# Designing a Minibinder Against a PemK/MazF Family Toxin

The target is a bacterial toxin of the PemK/MazF family, the toxic half of a type II toxin-antitoxin system; the sequence used may be one domain of it. Toxins of this family typically act by cutting RNA. The binder is a 94-residue minibinder, a small protein built from four helices.

Target sequence: MKRTDIVTVVLAGDLGKPRPALVLQSDLFFQSASVVVAPMTSDISDAPFARVTVHPTGANGLRKPTQIMLDKITNLRREKVGKIIGTLENDRMAQVEKALSIFLGLA

Starting design: SEEEEEAEEERKAFGKDFEKRVDAGVDGEGGQEAALAVIILQLMDIVLTSMGFSLKQRVEILEEAYKEMKADGELTEESIKKMVKAFKKAVKKH

Predicted starting complex, target first:
Amino acid sequence: MKRTDIVTVVLAGDLGKPRPALVLQSDLFFQSASVVVAPMTSDISDAPFARVTVHPTGANGLRKPTQIMLDKITNLRREKVGKIIGTLENDRMAQVEKALSIFLGLA
Amino acid sequence: SEEEEEAEEERKAFGKDFEKRVDAGVDGEGGQEAALAVIILQLMDIVLTSMGFSLKQRVEILEEAYKEMKADGELTEESIKKMVKAFKKAVKKH
């Protein structure tokens, strides 16, 4: 599992139901016992600064339009990560990277 | 090459020290601030990678930022903010 992979995760408060999440793991921390992810939701919101909408493709493995929730980025133990369902497209990943740059005060 | 090996060794040394601190905090004693610091450092590296910085540059920038947080002696919201400030300065320097 690596950065840009879309995986299933089980989060507290989801009652054991897996949801998709974008892996944001740095190459510098590949030996960590945990992984950083941005959860994804099909409950589309009008908050564009913290959310990136992704449409389903063969490559990303999504079944319907979903949002990457950058306002809910979290760190999970690796055993909480399930299956790899696909990979995020470069144009959407560039949007994510742009938003992260803004949050960090670089743009 | 020798430059690639040197950069890889620096990356492993940096990651190993940080991973040890995160693992010590995962048992719940320094939890939220340690977890936040891990998240922010990883997001910083994702952004550096997207900007085209080399592995050596990314390690140098992150070490400068982490050093400022570590100098506070304890992980707090304030020490994390110092890390973010140092990160921005280090990016402009490179």

The site on the target combines three kinds of surface. A loop from Leu24 to Ser32 carries the nonpolar residues Leu28, Phe29 and Phe30 alongside the polar Gln25 and Ser26. A helix contributes Met93, Glu97, Leu100 and Leu104, followed by Gly105 and Leu106. Strand residues Val36, Thr74 and Asn75 form a third edge, and Arg3 adds a positive charge near the loop.

In the starting design, helix 2 of the binder supplied most of the contacts. Leu43 and Val47 faced the target's Leu100, while Gln42 and Asp45 hydrogen-bonded around Ser26. Helix 1 placed Phe14 and Phe18 against Phe29, and helix 4 placed Phe87 and Lys88 near Leu106.

Both the structures and the outcomes below come from a prediction model, not from measurement, and real binding may differ. Each design is compared with the working design, meaning the best-ranked one up to that point.

## 1. Val59Leu

The first design carried Val59Leu, a mutation in helix 3 of the binder. It ranked about level with the starting design, which remained the working design. Val59 had only grazed the target's Leu28, and Leu59 made a fuller contact with it. Both side chains are nonpolar, so the exchange probably changed little in character.

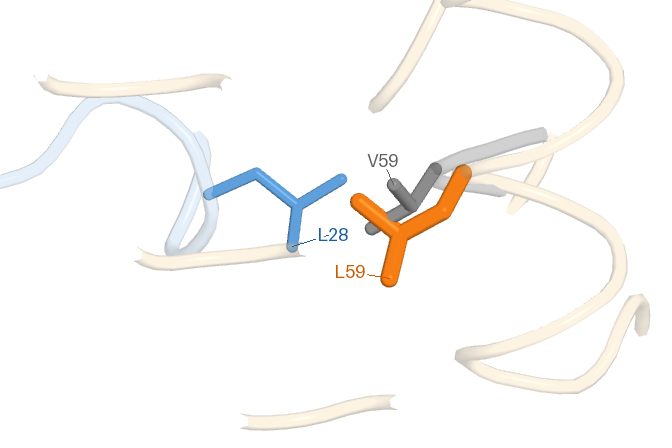
Close-up of Val59Leu, with the old side chain in gray, the new one in orange and the target's Leu28 in blue. Here and below, any dashes link polar atoms that lie close in one sampled model; the discussion ignores those that don't recur across predictions.

## 2. Gln42Asn/Ile46Leu

Two mutations in helix 2, Gln42Asn and Ile46Leu, were made together. The design ranked better and became the working design. Asn42 kept the hydrogen bond to the backbone of the target's Ser26 but gave up the one to Gln25. Leu46 held the old contacts with Arg3 and Leu24 and added Met93, Glu97 and Leu100. Nearby, the binder's Asp45 gained a salt bridge with Arg3. The wider nonpolar contact at position 46 may have helped, though the pair was not separated.

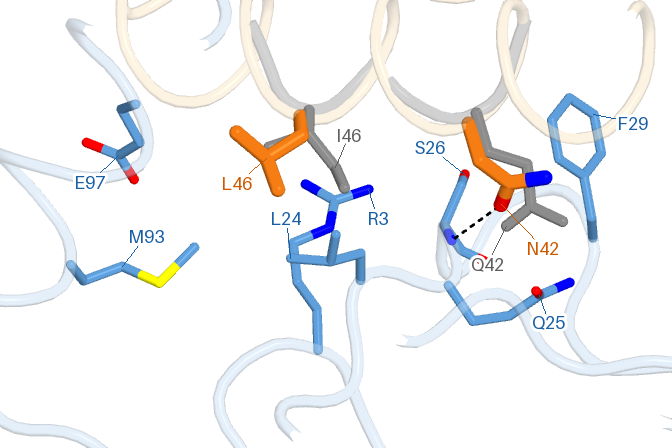
Close-up of Gln42Asn/Ile46Leu, with the target's Arg3, Leu24, Gln25, Ser26, Phe29, Met93 and Glu97.

## 3. Glu19Tyr/Asn42Phe

This design joined Glu19Tyr in helix 1 to Asn42Phe in helix 2. It ranked far worse, and both mutations were dropped. Tyr19 exchanged a contact with the target's Gln31 for one with Phe29. Phe42 still touched Gln25, Phe29 and Val36 but lost the hydrogen bond to the backbone of Ser26, which its hydrocarbon side chain cannot make. That loss is a plausible contributor, but the share of each mutation is unknown.

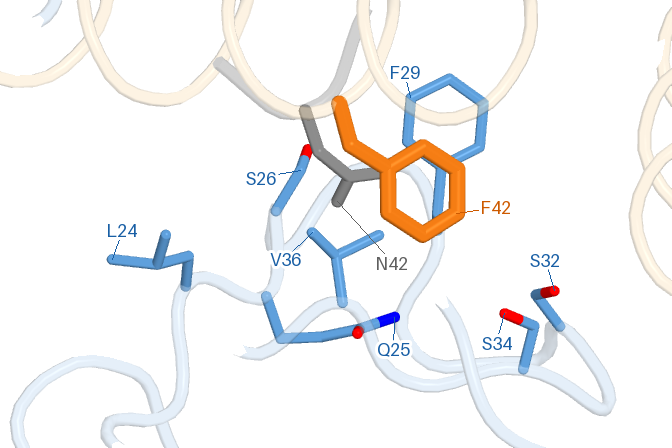
Close-up of Asn42Phe, with the target's Leu24, Gln25, Ser26, Phe29, Ser32, Ser34 and Val36.

## 4. Leu46Pro/Thr49Val

Leu46Pro and Thr49Val both fell in helix 2. Together they were predicted to destabilize the complex, and the working design stood. Pro46 kept only Arg3 of the five target residues that Leu46 had touched. Val49 lost a hydrogen bond to Arg3, and the salt bridge between the binder's Asp45 and Arg3 disappeared as well. Proline fits poorly within a helix, which may explain part of the damage; the effect of Thr49Val alone cannot be read from this pair.

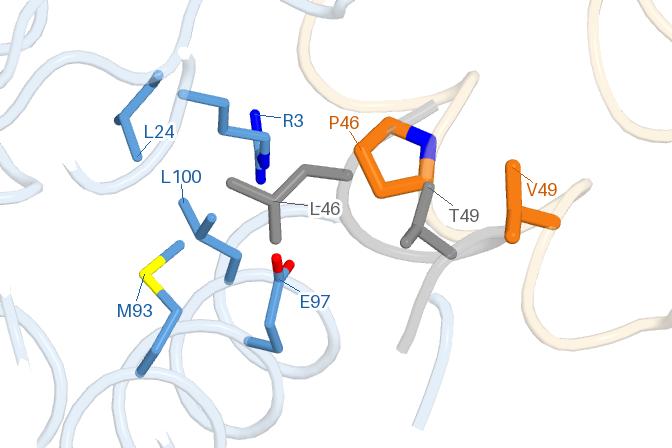
Close-up of Leu46Pro/Thr49Val, with the target's Arg3, Leu24, Met93, Glu97 and Leu100.

## 5. Leu41Met

A single mutation in helix 2, Leu41Met, was tested next. It ranked better and was carried forward. Leu41 had rested against the target's Phe29, and Met41 did the same. Two contacts elsewhere, from the binder's Glu19 to Gln31 and from Val59 to Leu28, were lost. The listed contacts therefore do not explain the gain.

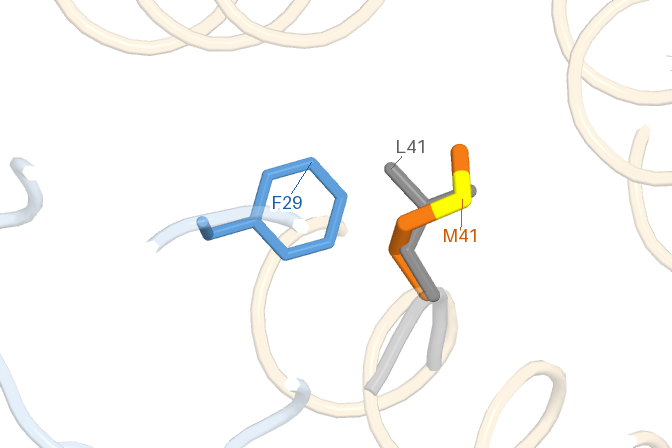
Close-up of Leu41Met, with the target's Phe29.

## 6. Val22Ala/Val26Ala

Val22Ala, in helix 1, was combined with Val26Ala, in the loop that follows. The design ranked worse and was set aside. Neither valine had a steady contact with the target, and the alanines made only light ones, near Ser34 and Asn75. Glu19 of the binder even gained hydrogen bonds to the backbone of Phe30 and Gln31, while Arg11 lost its contact with Phe30. On balance, the contacts leave the result unexplained.

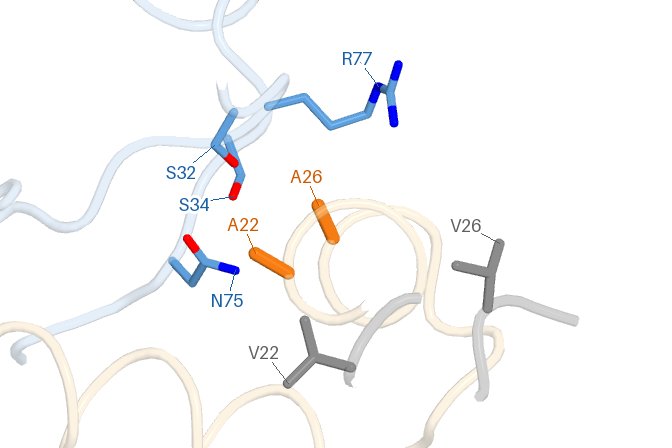
Close-up of Val22Ala/Val26Ala, the old binder laid onto the new pose, with the target's Ser32, Ser34, Asn75 and Arg77.

## 7. Asn42Glu/Phe87Leu

Here Asn42Glu in helix 2 accompanied Phe87Leu in helix 4. The pair was predicted to destabilize the complex strongly, and the working design was kept. Glu42 retained the hydrogen bond to the backbone of the target's Ser26 and added one to Gln25, so its contacts show no obvious fault. Leu87, in contrast, lost the contact Phe87 had made with Leu106. The smaller side chain may simply have reached less of that nonpolar surface, but the two effects remain mixed.

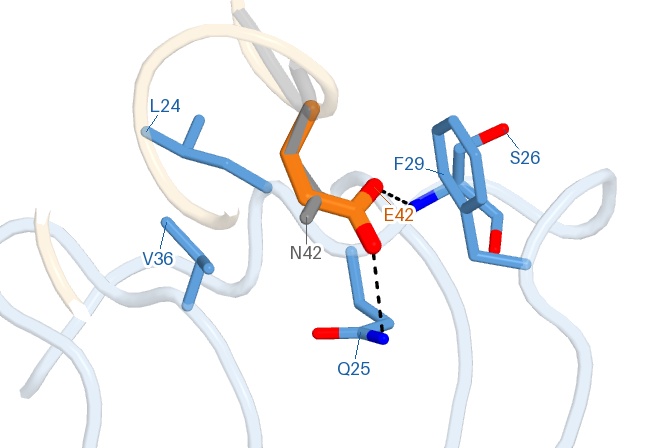
Close-up of Asn42Glu, with the target's Leu24, Gln25, Ser26, Phe29 and Val36.

## 8. Phe14Met/Leu46Trp

Phe14Met in helix 1 and Leu46Trp in helix 2 made up this design. It ranked far worse, and neither mutation was retained. Trp46 touched the same five target residues as Leu46. Met14 lost the contact with Phe29 that Phe14 had provided. Loss of that aromatic pairing may have contributed, although a poor fit of the much larger tryptophan cannot be ruled out.

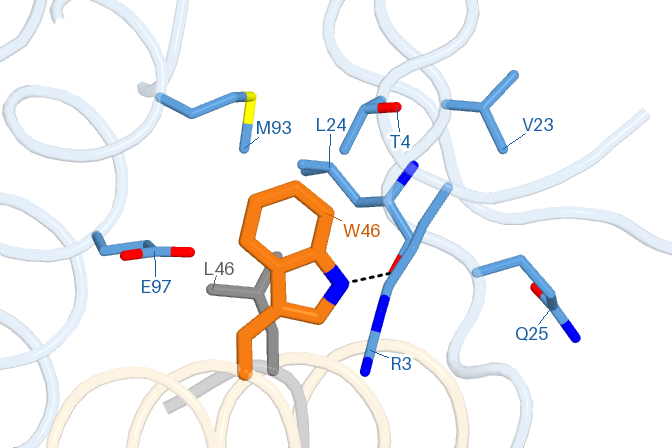
Close-up of Leu46Trp, with the target's Arg3, Thr4, Val23, Leu24, Gln25, Met93 and Glu97.

## 9. Lys88Arg

Lys88Arg replaced one positively charged residue in helix 4 with another. The design ranked about the same, so the working design did not change. Arg88 kept the contacts with the target's Gly105 and Leu106 and gained a hydrogen bond to the backbone of Leu104. The shared positive charge may be why the two behaved alike; the extra hydrogen bond brought no clear predicted benefit.

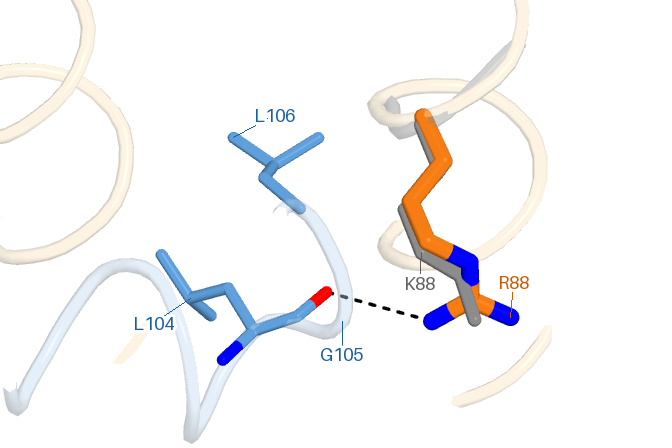
Close-up of Lys88Arg, with the target's Leu104, Gly105 and Leu106.

## 10. Arg11Trp/Val38Leu

Arg11Trp in helix 1 was paired with Val38Leu in helix 2. This design ranked worse and was not carried forward. Trp11 kept its hydrogen bond to the backbone of the target's Leu28 but touched Phe29 instead of Phe30. Leu38 stayed on Asn75 and added Val36. Elsewhere, the binder's Phe14 lost Phe29 and Ile39 lost Asn75. Those losses may outweigh the new contacts, but neither mutation can be singled out.

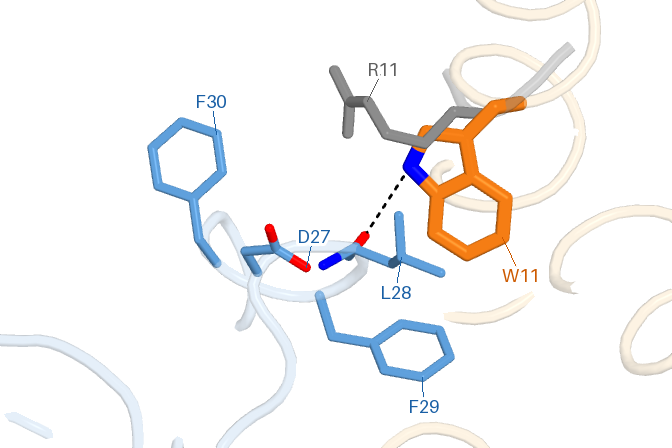
Close-up of Arg11Trp, with the target's Asp27, Leu28, Phe29 and Phe30.

## 11. Phe87Leu/Lys88Ile

Two neighbors in helix 4 were changed together, Phe87Leu and Lys88Ile. The design was predicted to destabilize the complex, leaving the working design in place. Leu87 had no steady contact with the target, whereas Phe87 had covered Leu106. Ile88 still touched Leu106 but no longer Gly105. Reduced nonpolar contact around Leu106 is a reasonable inference, with the blame shared between the two positions.

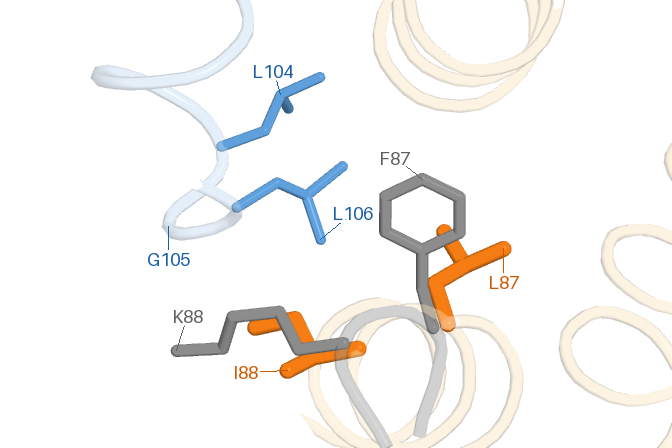
Close-up of Phe87Leu/Lys88Ile, with the target's Leu104, Gly105 and Leu106.

## 12. Phe87Asp

Phe87Asp tested position 87 by itself. It ranked worse, and Phe87 was kept. Asp87 only grazed the target's Leu106, where Phe87 had made a full contact. A small, negatively charged side chain is a poor partner for a leucine, which probably accounts for the drop.

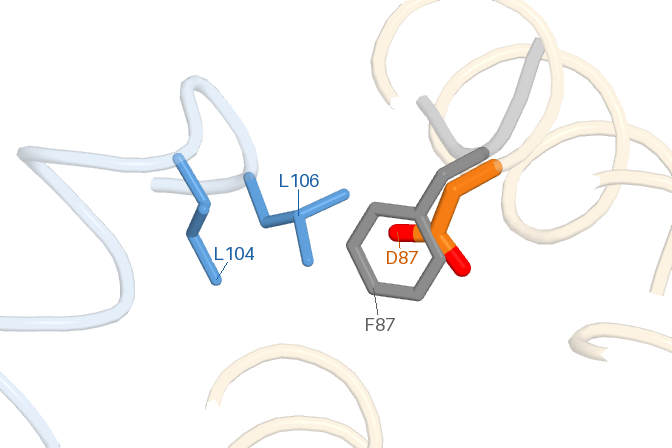
Close-up of Phe87Asp, with the target's Leu104 and Leu106.

## 13. Asp45His/Lys88Arg

Asp45His in helix 2 was made together with Lys88Arg in helix 4. The design ranked worse and was discarded. His45 kept the hydrogen bond to the target's Ser26 and the contact with Leu28, but lost the salt bridge that Asp45 had formed with Arg3. Since Lys88Arg alone had made little difference to this same working design, Asp45His is the likelier cause, probably through the loss of a negative charge facing Arg3.

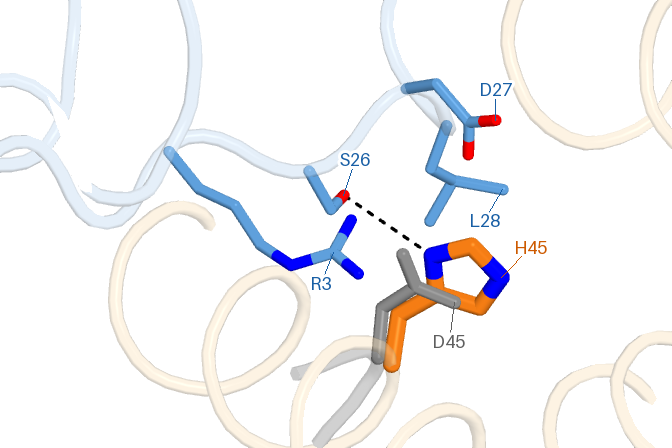
Close-up of Asp45His, with the target's Arg3, Ser26, Asp27 and Leu28.

## 14. Val26Ala/Ala35Gln

Val26Ala, in the loop after helix 1, returned with a new partner, Ala35Gln in helix 2. This design ranked better and became the working design. Position 26 had no steady contact with the target before or after the change, and Gln35 only grazed Asn75. Such slight contacts do not account for the improvement, nor do they show which mutation mattered.

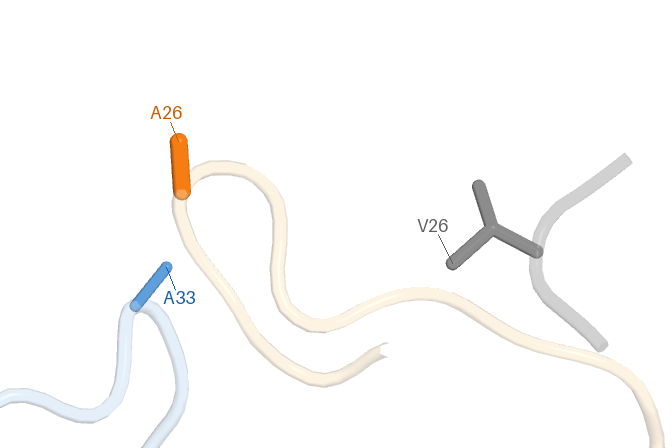
Close-up of Val26Ala, the old binder laid onto the new pose, with the target's Ala33.

## 15. Leu43Ala

Leu43Ala shortened a side chain in the middle of helix 2. The design ranked worse, and Leu43 was retained. Leu43 had lain against the target's Ile73, Leu100 and Phe103; Ala43 left only light touches on Leu100 and Leu104. The binder's Leu46 also lost Leu24 and Leu100. Alanine is probably too small to fill this nonpolar part of the interface.

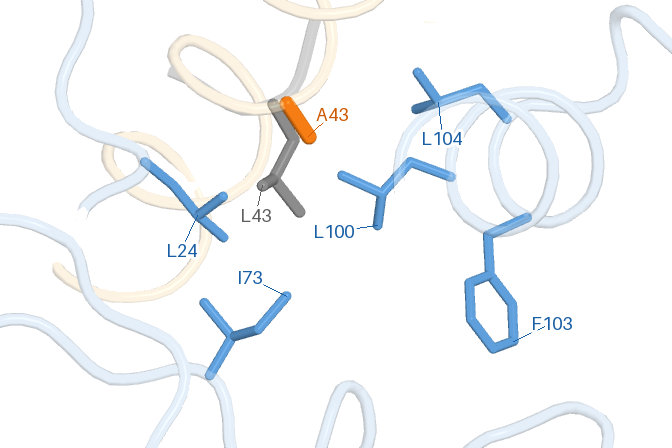
Close-up of Leu43Ala, with the target's Leu24, Ile73, Leu100, Phe103 and Leu104.

## 16. Gln35Lys/Val84Ser

Gln35Lys in helix 2 was combined with Val84Ser in helix 4. The pair ranked far worse and went no further. Gln35 had grazed the target's Asn75 and Val84 had grazed Leu104; both light contacts vanished. These losses look too small to explain so large a predicted effect, and the mutations were not tested apart.

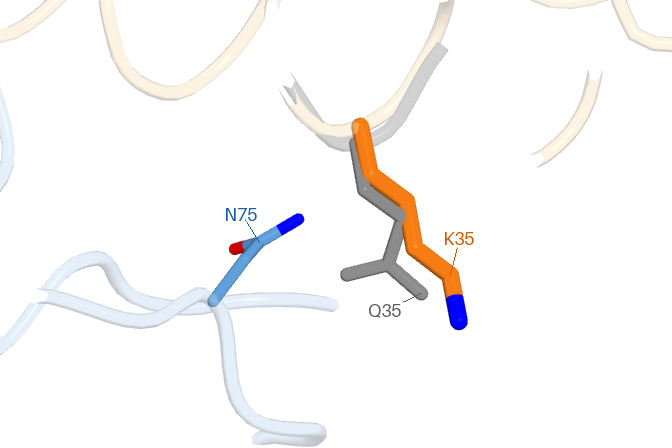
Close-up of Gln35Lys, with the target's Asn75.

## 17. Met51Asn/Val59Leu

Met51Asn in helix 2 was added to Val59Leu in helix 3. The design ranked about level with the working design, which was left unchanged. Position 51 had no steady contact with the target in either form. Leu59 again made a fuller contact with Leu28 than Val59 had, without a visible gain in rank.

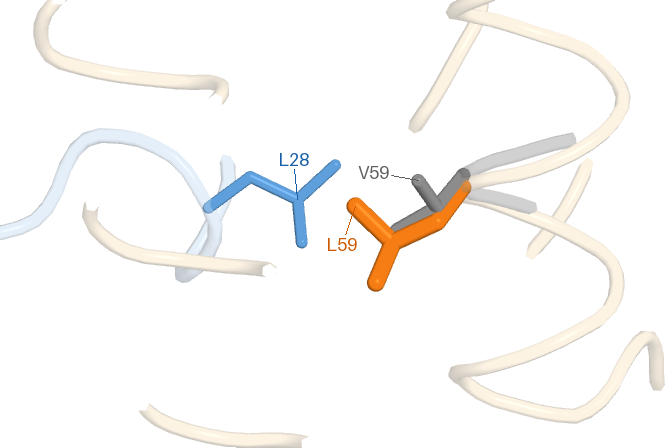
Close-up of Val59Leu, with the target's Leu28.

## 18. Lys88Arg

Lys88Arg was tried alone once more, now in the updated working design. Again the rank hardly moved, and Lys88 stayed. Arg88 kept the contacts with the target's Gly105 and Leu106 and hydrogen-bonded to the backbone of Leu104, as it had before. Either positively charged side chain appears acceptable here.

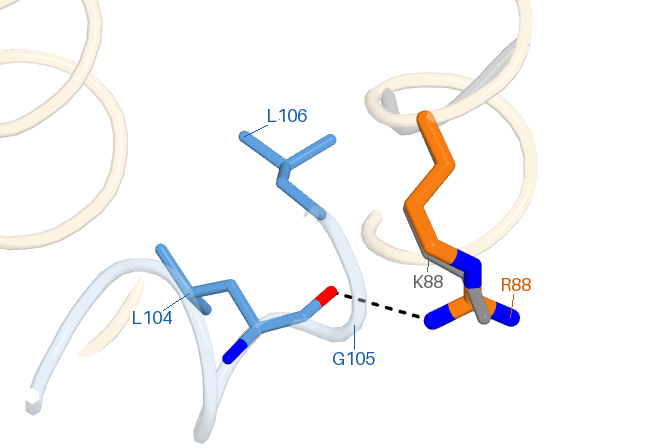
Close-up of Lys88Arg, with the target's Leu104, Gly105 and Leu106.

## 19. Glu29Asp/Ile39Met

Glu29Asp, in the loop before helix 2, was joined to Ile39Met within that helix. The design was predicted to destabilize the complex and was not adopted. Residue 29 had no steady contact with the target in either form. Ile39 had touched Val36, Ile73, Thr74 and Asn75, whereas Met39 kept only Ile73. The lost contacts point toward position 39, though the pair does not prove it.

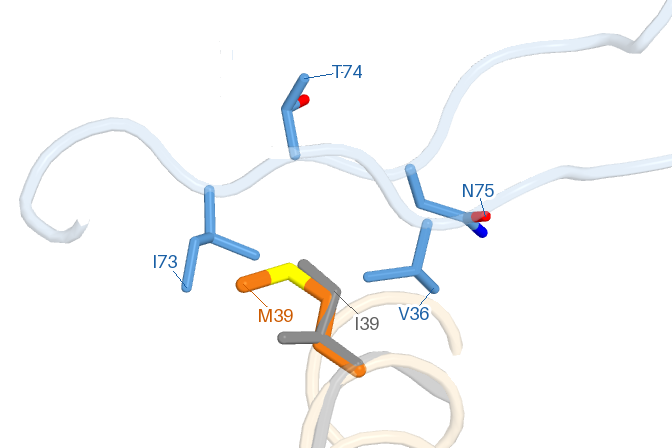
Close-up of Ile39Met, with the target's Val36, Ile73, Thr74 and Asn75.

## The final design

The best design overall was the one carrying Val26Ala/Ala35Gln on top of Gln42Asn, Ile46Leu and Leu41Met. It ranked far better than the starting design, and its interface was predicted with confidence.

Final design: SEEEEEAEEERKAFGKDFEKRVDAGADGEGGQEAQLAVIIMNLMDLVLTSMGFSLKQRVEILEEAYKEMKADGELTEESIKKMVKAFKKAVKKH

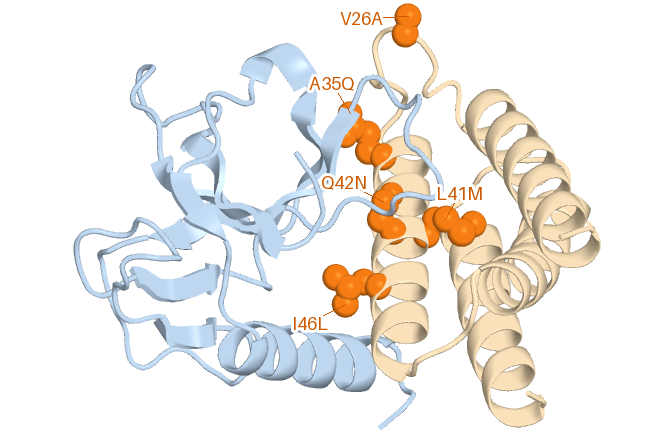
The whole final complex, target in pale blue and binder in pale orange, with the side chains that differ from the start as orange spheres.

## What this target wants from a binder

The predictions favor a binder whose helix 2 carries the interface. Its center should be nonpolar: Leu43 against the target's Ile73, Leu100 and Phe103 has the clearest support, because trimming it to alanine alone ranked worse. Leu46 is also favored, reaching from Leu24 to Leu100; proline and tryptophan there ranked worse, though always with a partner mutation. At position 41, methionine was preferred to leucine against Phe29, for reasons the contacts do not show. Ile39 seems worth keeping along the strand edge, with less certainty.

Around this center, the predictions favor a few well-placed polar groups. Asp45 suits the positive charge of Arg3, and losing that acid probably cost the histidine design its rank. Asn42, bonded to the backbone of Ser26, belonged to a better-ranked pair, while the designs with phenylalanine or glutamate there fell far behind, again with partners.

On helix 4, an aromatic Phe87 is favored over Leu106: aspartate alone ranked worse, and both designs with leucine did too. Position 88 accepts lysine or arginine equally. In helix 1, Phe14 against Phe29 and Arg11 near Leu28 are best left alone, although neither was tested singly.

What to avoid, on these predictions, is a charge set against Leu106, a small residue at the center of helix 2, or the loss of the acid facing Arg3. More contact is not a reliable guide by itself: leucine at position 59 and arginine at position 88 both added contacts without improving the rank. Positions 26 and 35 remain open questions, since their changes were only ever tested in combination.